The target is the ATP-cone domain of the transcriptional repressor NrdR from Thermus thermophilus.

Target sequence: LMVVKRDGRKEPFNPDKLLRGLLLACEKRPVSEEVLRRFAYTFEDQVSGPEITSEEIGLKALAFLKELDHVAYIRFASVYREFDSVER

Starting nanobody binder, numbered sequentially along the chain: QVQLVESGGGLVQPGGSLRLSCAASGFTSLIYTDGWFRQDPGKEREFVAALNFILDKTAYADSVKGRFTISRDNAKNTLYLQMNNPKPEDTAVYYCARYNSLRLSESEKDYDYWGQGTQVTVSS

The predicted pose of the binder on its target:
């Protein structure tokens, strides 16, 4: 699975990168690290096709956090676009 | 286009075992709960088991606890029902089902997507 960045660059999907973002959003929240790890490491198994945008990854993570913990969802929503911009 | 396809049904002797499979394709949500239900002709569907893989939570109908095990192979995108020690009353059409929530449910009304079913017959 390849991730398409905003500038058109492509890199392999890295589940550890997704997991680190989720862990940060869930800091001091009553959310199991194993649940976050399971989401991150099963992510690419459920994505159709060979490519996904970094924005779409962020939106899917937001949907997951919204079901899991509202505070973590808000934290992730406030920074995920800034994080993506910094990587440019 | 989402699809659930059951397989593995057939005739089994009491005390034997049978494994049902449910292959999922086309789903775009990473948030879901999977379930198995069964139905005799002329009766309502009956809950058998549910699994939320992400939360590692399961639920079983009392009639199958200790005999059936629900599981999932994420690499194959496939849900399983391992049926050990089946009894004649386990004879039914077995359906897999999915809905896009992390909450477990034993209610068929909560499940949005259904397979076509596979027949299991336990000889008497």
């Amino acid at each position: 699975l390849m991730v398409v960045k905003r500038d058109g660059r492509k890199e392999p999907f890295n589940p550890d990168k997704l997991l680190r973002g989720l862990l940060l959003a869930c800091e001091k929240r009553p959310v199991s690290e194993e649940v976050l790890r399971r989401f991150a490491y099963t992510f690419e198994d459920q994505v159709s096709g060979p490519e996904i945008t970094s924005e779409e990854i962020g939106l899917k993570a937001l949907a997951f956090l919204k079901e899991l913990d509202h505070v973590a969802y808000i934290r992730f929503a406030s920074v995920y676009r800034e994080f993506d911009s910094v990587e440019r | 286009q989402v699809q659930l396809v059951e397989s593995g049904g057939g005739l089994v002797q009491p005390g034997g075992s049978l494994r049902l499979s449910c292959a999922a394709s086309g789903f775009t949500s990473l948030i879901y709960t999977d379930g198995w239900f069964r139905q005799d002709p002329g009766k309502e569907r009956e809950f058998v088991a549910a699994l939320n893989f992400i939360l590692d939570k399961t639920a079983y109908a009392d009639s199958v606890k200790g005999r059936f095990t629900i599981s999932r192979d994420n690499a194959k995108n496939t849900l399983y029902l391992q049926m050990n020690n089946p009894k004649p009353e386990d004879t039914a059409v077995y359906y897999c089902a999915r809905y896009n929530s992390l909450r477990l449910s034993e209610s068929e009304k909560d499940y949005d997507y259904w397979g076509q079913g596979t027949q299991v017959t336990v000889s008497s």

All structures and effects on binding described here are predicted by computer, not measured.

How does the binder fare with Y32W+I54V+L102E? In the starting template, Y32 hydrogen-bonds to the target's Q46, I54 rests against its R38 and F64, and L102 against its F64 and E67.

Result: The variant ranks lower and cannot be placed reliably on the target. A glutamate at 102 may be repelled by target E67, but any of the edits could be responsible.

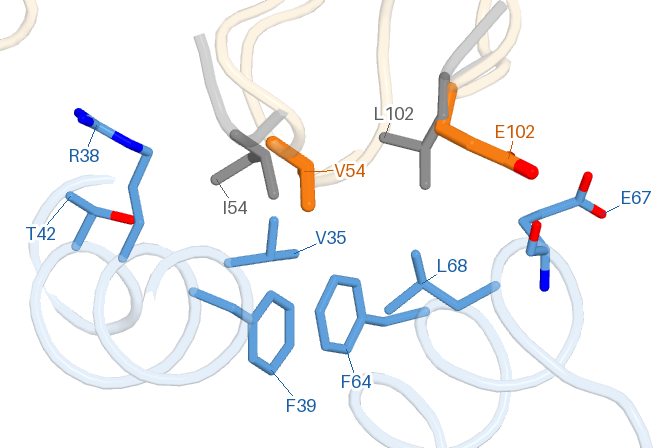
I54V and L102E near target R38, F64 and E67, with old side chains gray, new ones orange and target residues blue. Only one of the repeated predictions is pictured each time, with dashes for its possible hydrogen bonds; the text follows the consensus of the predictions, so the two can differ.

What follows from L30N+I31S+Y32H+F53Y? In CDR1, L30 lies against target F39, F43, Q46 and K60, I31 against A63, F64 and E67, and Y32 bonds to Q46. In CDR2, F53 meets target R38 through packing and a backbone hydrogen bond.

Result: It ranks lower, with an uncertain binding position. Polar side chains at 30 and 31 probably cover the target's phenylalanines poorly, though neither edit is tested alone.

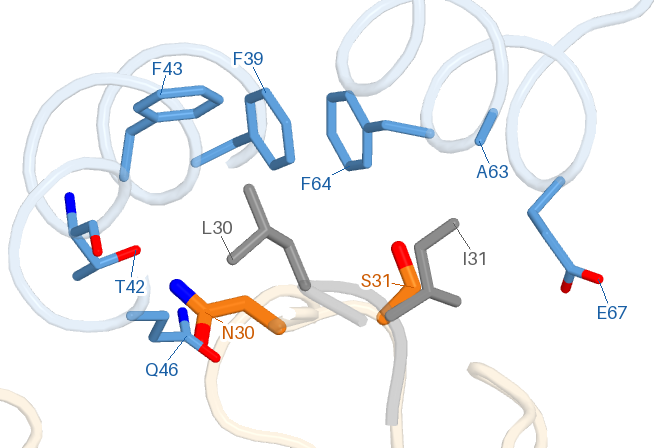
L30N and I31S, overlaid on the template's pose, near target F39, F43 and F64.

What does Y32R do by itself, replacing the CDR1 tyrosine that hydrogen-bonds to target Q46?

Result: The design ranks lower, and its placement is unclear. Arginine can also donate hydrogen bonds, so the loss may lie in trading an aromatic ring for a flexible, charged chain.

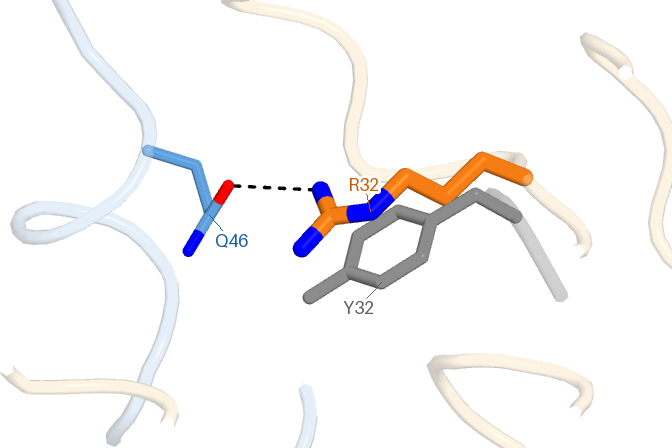
Y32R beside target Q46.

How does T28N+L30R+Y32D+F53T compare? The backbone of binder T28 hydrogen-bonds to target K60, while L30 covers the target's F39 and F43, Y32 reaches Q46 and F53 lies along R38.

Result: This variant ranks lower and yields no dependable complex. A charge on the hydrophobic patch and the loss of aromatic rings are plausible causes that cannot be separated.

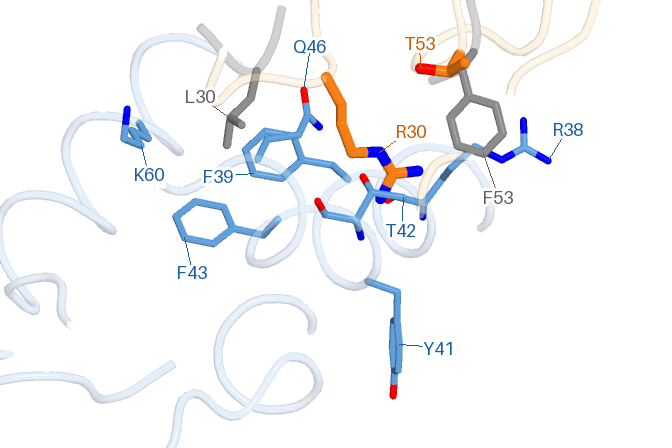
L30R and F53T, overlaid on the template's pose, near target R38, F39 and F43.

What about R103K, at a CDR3 arginine that only grazes target E67?

Result: The rank is about the same, and the template stays. K103 makes no lasting contact, and binder F53 loses its backbone bond to target R38. Exchanging positive residues at the interface's edge seems to matter little.

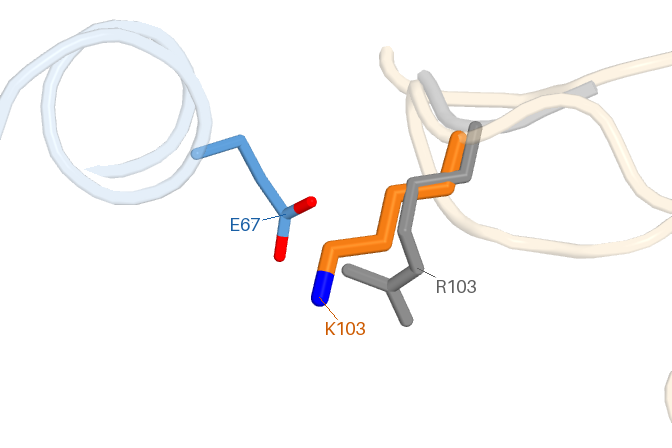
R103K near target E67.

Where does I31L+I54F+L55F land? Binder I31 sits against target A63, F64 and E67, I54 against R38 and F64, and L55 against V35.

Result: It ranks lower, without a trustworthy placement. All the new residues are hydrophobic, so shape may be the problem, with phenylalanines too bulky for this stretch of CDR2.

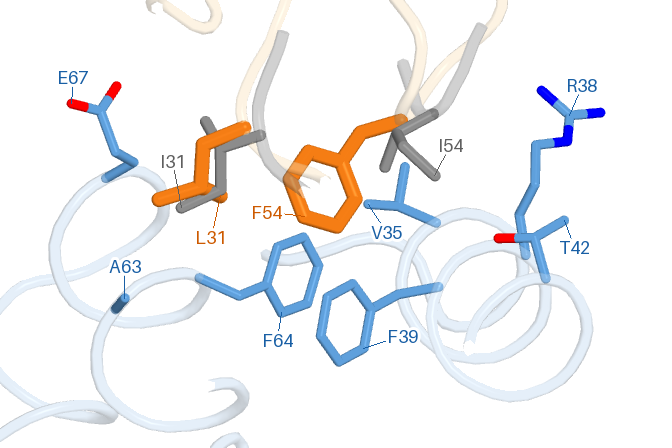
I54F and I31L, overlaid on the template's pose, near target R38, A63 and F64.

What happens with I31L+Y99R+N100R? I31 contacts target A63, F64 and E67, whereas Y99 and N100 in CDR3 have no persistent partner on the target.

Result: The variant ranks higher and becomes the template. L31 keeps A63 and F64 but leaves E67, which R100 now brushes, and R99 makes no lasting contact. Binder L30 shifts from target F43 to T42. Positive charge near E67 or a better fit at 31 may help. Leucine at 31 is at least tolerated, pointing suspicion for the previous variant toward its phenylalanines.

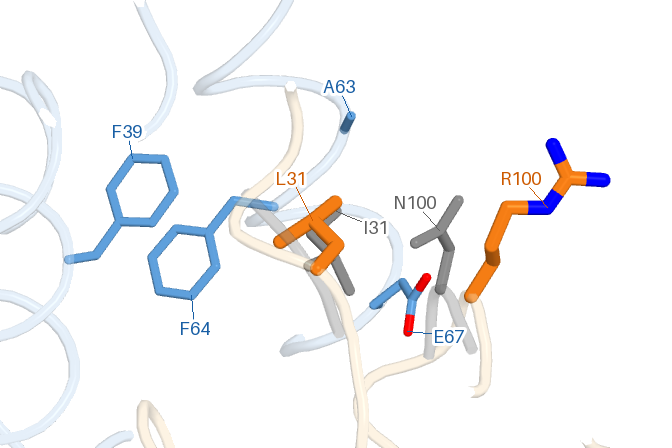
I31L and N100R near target A63, F64 and E67.

What is the effect of D56G? This CDR2 aspartate forms a salt bridge with target R38 in the starting design, but only skims it in the present template.

Result: The edit ranks lower, leaving the binding position in doubt. So light a contact explains little. Glycine may loosen the loop in this sequence context.

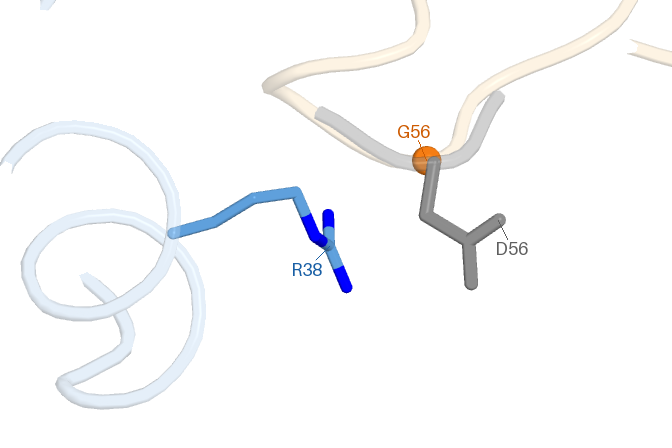
D56G beside target R38.

And D56W, which puts a large ring system in place of the aspartate skimming target R38?

Result: It ranks far lower, and no reliable complex emerges. Tryptophan may be too broad for this site, and it also removes a negative charge near the arginine.

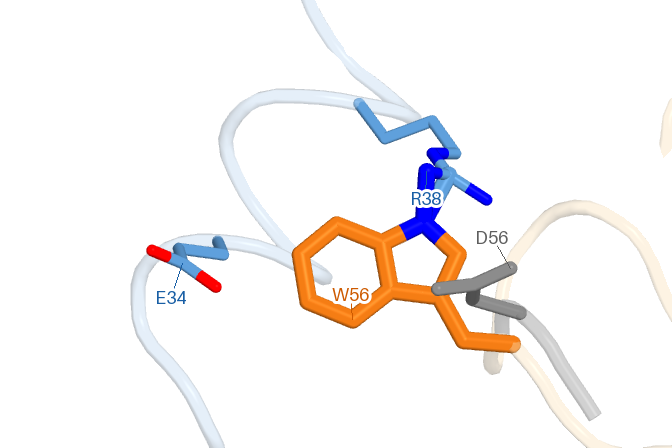
D56W near target E34 and R38.

How does S29N+F53H+R103K perform? Binder S29 brushes target Q46, F53 lies against R38 and T42 with a backbone bond to R38, and R103 has no stable partner.

Result: The variant ranks far lower and is not placed with confidence. R103K was neutral in the starting template, so the likelier causes are S29N or the smaller, more polar ring at 53.

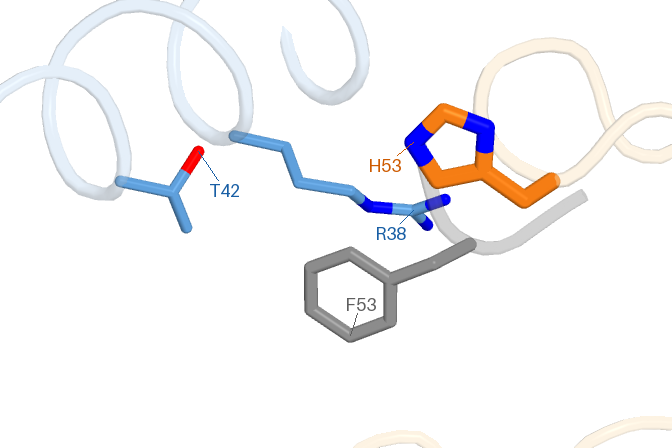
F53H near target R38 and T42.

What comes of T28P+L30T+I54P? The backbones of binder T28 and I54 hydrogen-bond to target K60 and R38, respectively. I54 also contacts R38 and F64, and L30 covers F39, T42 and Q46.

Result: This combination ranks far lower, with no clear placement. Proline restricts the backbone and lacks an amide hydrogen, so it could disturb either loop, while threonine offers less hydrophobic surface than leucine.

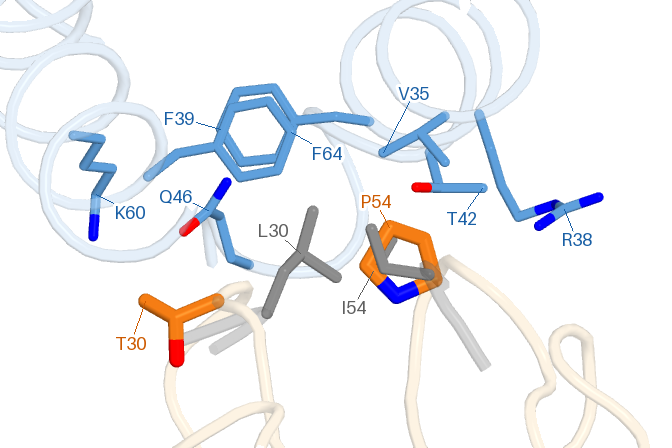
I54P and L30T, overlaid on the template's pose, near target R38, F39 and F64.

Where does D56G+R99K+R100L stand? Binder D56 lightly touches target R38, R100 lightly touches E67, and R99 has no regular contact.

Result: It ranks lower. G56 and L100 still graze the same partners, K99 gains none, and binder L30 moves from target T42 back to F43. These small shifts do not explain the drop, although D56G alone also ranks lower in this template.

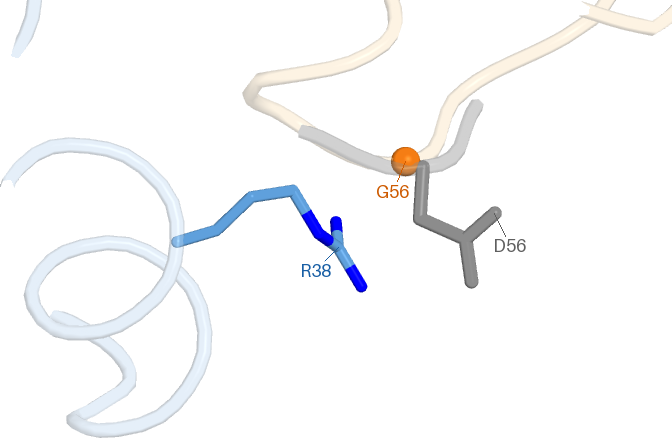
D56G beside target R38, in the variant that also carries R99K+R100L.

What does R103Y bring to a CDR3 position whose arginine has no lasting hold on the target?

Result: The edit ranks higher and is carried forward. Y103 hydrogen-bonds to the backbone of target E67, while the binder's framework residue N74 loses a hydrogen bond to target D45. The rigid ring probably presents its hydroxyl more steadily than arginine or lysine presents its flexible tip.

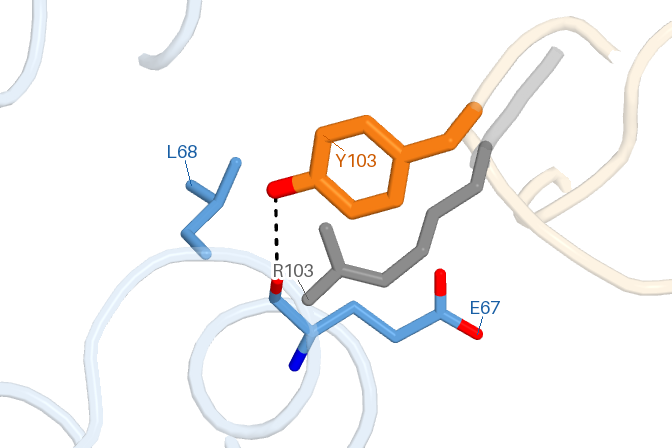
R103Y near target E67 and L68.

How does S29F+S101L+L102P rank? Binder S29 and S101 just reach target Q46 and E67, respectively. L102 rests on F64 and E67, and its backbone hydrogen-bonds to E67.

Result: It ranks far lower, and the complex is uncertain. Proline could disrupt both the packing and the backbone bond at 102, though the bulky replacements for serine may also clash.

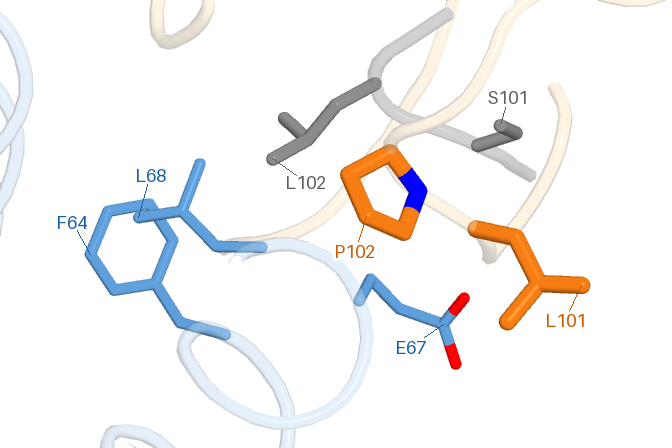
L102P and S101L near target F64, E67 and L68.

What does D56G do now that the template carries Y103? The aspartate still makes only glancing contact with target R38.

Result: Here it ranks far lower, with no dependable placement. The contacts again offer little explanation, and glycine without accompanying edits seems a poor fit.

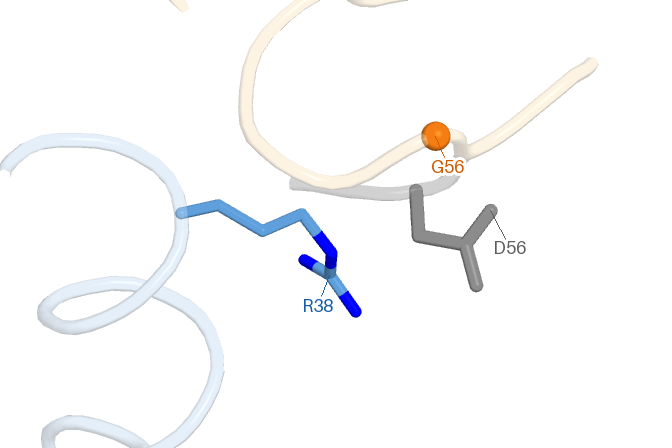
D56G, overlaid on the template's pose, beside target R38.

What about Y32F+N52S+D56G+L104I? In this template, binder Y32, N52 and L104 have no persistent target contacts, and D56 grazes target R38.

Result: The variant ranks far higher and becomes the template. F32, S52 and I104 gain no stable partners and G56 still grazes R38, so contacts do not account for the rise. Since D56G alone ranks far lower, the accompanying edits appear to change its context, perhaps by reshaping the loops. None can be credited individually.

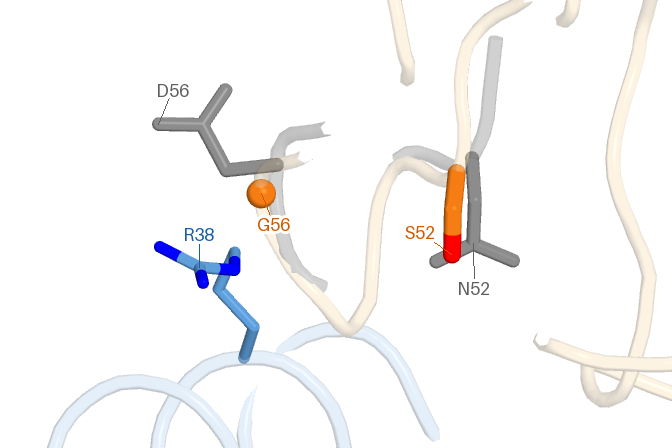
D56G and N52S near target R38.

How does G56Y compare, placing a ring where the binder's glycine scarcely reaches target R38?

Result: It ranks higher and is kept. Y56 lies against target E34, V35 and R38 and hydrogen-bonds to R38. Binder N74 regains its bond to target D45, while I54 loses its backbone bond to R38. Tyrosine probably fills space that glycine leaves empty. The earlier tryptophan is broader, lacks the hydroxyl and sits in a different template, any of which might explain the contrast.

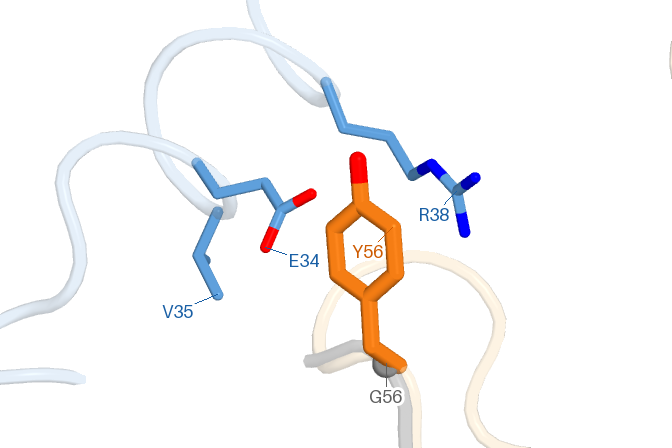
G56Y near target E34, V35 and R38.

What happens with F53I+Y56F+L102E? Binder F53 contacts target R38 and T42, Y56 contacts E34, V35 and R38, and L102 contacts F64 and E67. F53 and L102 make backbone bonds to R38 and E67, respectively, and Y56 also bonds to R38.

Result: The variant ranks far lower and cannot be positioned reliably. Losing the ring at 53, losing the hydroxyl at 56 and bringing a negative charge near E67 could each contribute.

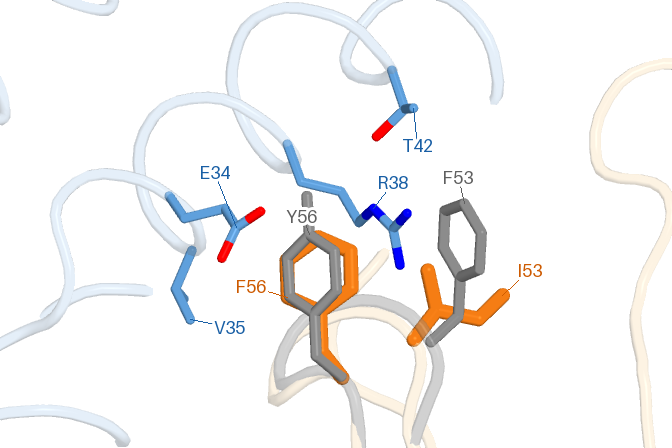
Y56F and F53I, overlaid on the template's pose, near target E34, V35, R38 and T42.

The best design is the template that includes G56Y. It ranks far higher than the start, and its interface is predicted with confidence. Overall it carries I31L+Y32F+N52S+D56Y+Y99R+N100R+R103Y+L104I.

Its sequence: QVQLVESGGGLVQPGGSLRLSCAASGFTSLLFTDGWFRQDPGKEREFVAALSFILYKTAYADSVKGRFTISRDNAKNTLYLQMNNPKPEDTAVYYCARRRSLYISESEKDYDYWGQGTQVTVSS

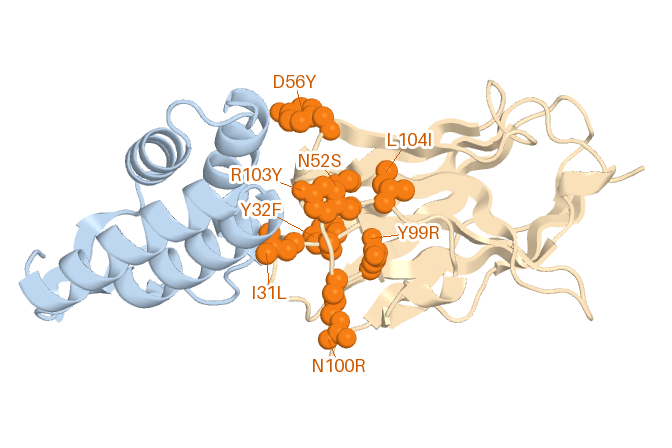
The whole final complex, with the target pale blue, the binder pale orange and side chains that differ from the start as orange spheres.

On this helical target surface, the predictions favor hydrophobic cover surrounded by hydrogen bonds. Binder L30 covers target F39, F43 and Q46, while L31, I54 and L102 gather around F64 and L55 meets V35. Medium-sized aliphatic side chains suit these positions. Target R38 is best served by the binder's phenylalanine at 53 and tyrosine at 56, and the backbone of target E67 by tyrosine at 103. The two tyrosines have the clearest support, since each improves its template as a single edit. Backbone bonds from binder T28, L30, F53 and L102 reach target K60, Q46, R38 and E67, respectively, and framework N74 bonds to target D45.

The predictions also favor keeping phenylalanine or tyrosine at binder 32, and retaining the other edits that arrive in successful groups, even those without direct contacts. They disfavor arginine at 32, and tryptophan or an unaccompanied glycine in place of D56. With less certainty, because these edits appear only in combinations, they argue against polar residues at 30 and 31, replacing F53, phenylalanines at 54 and 55, glutamate at 102, and proline in the contacting loops.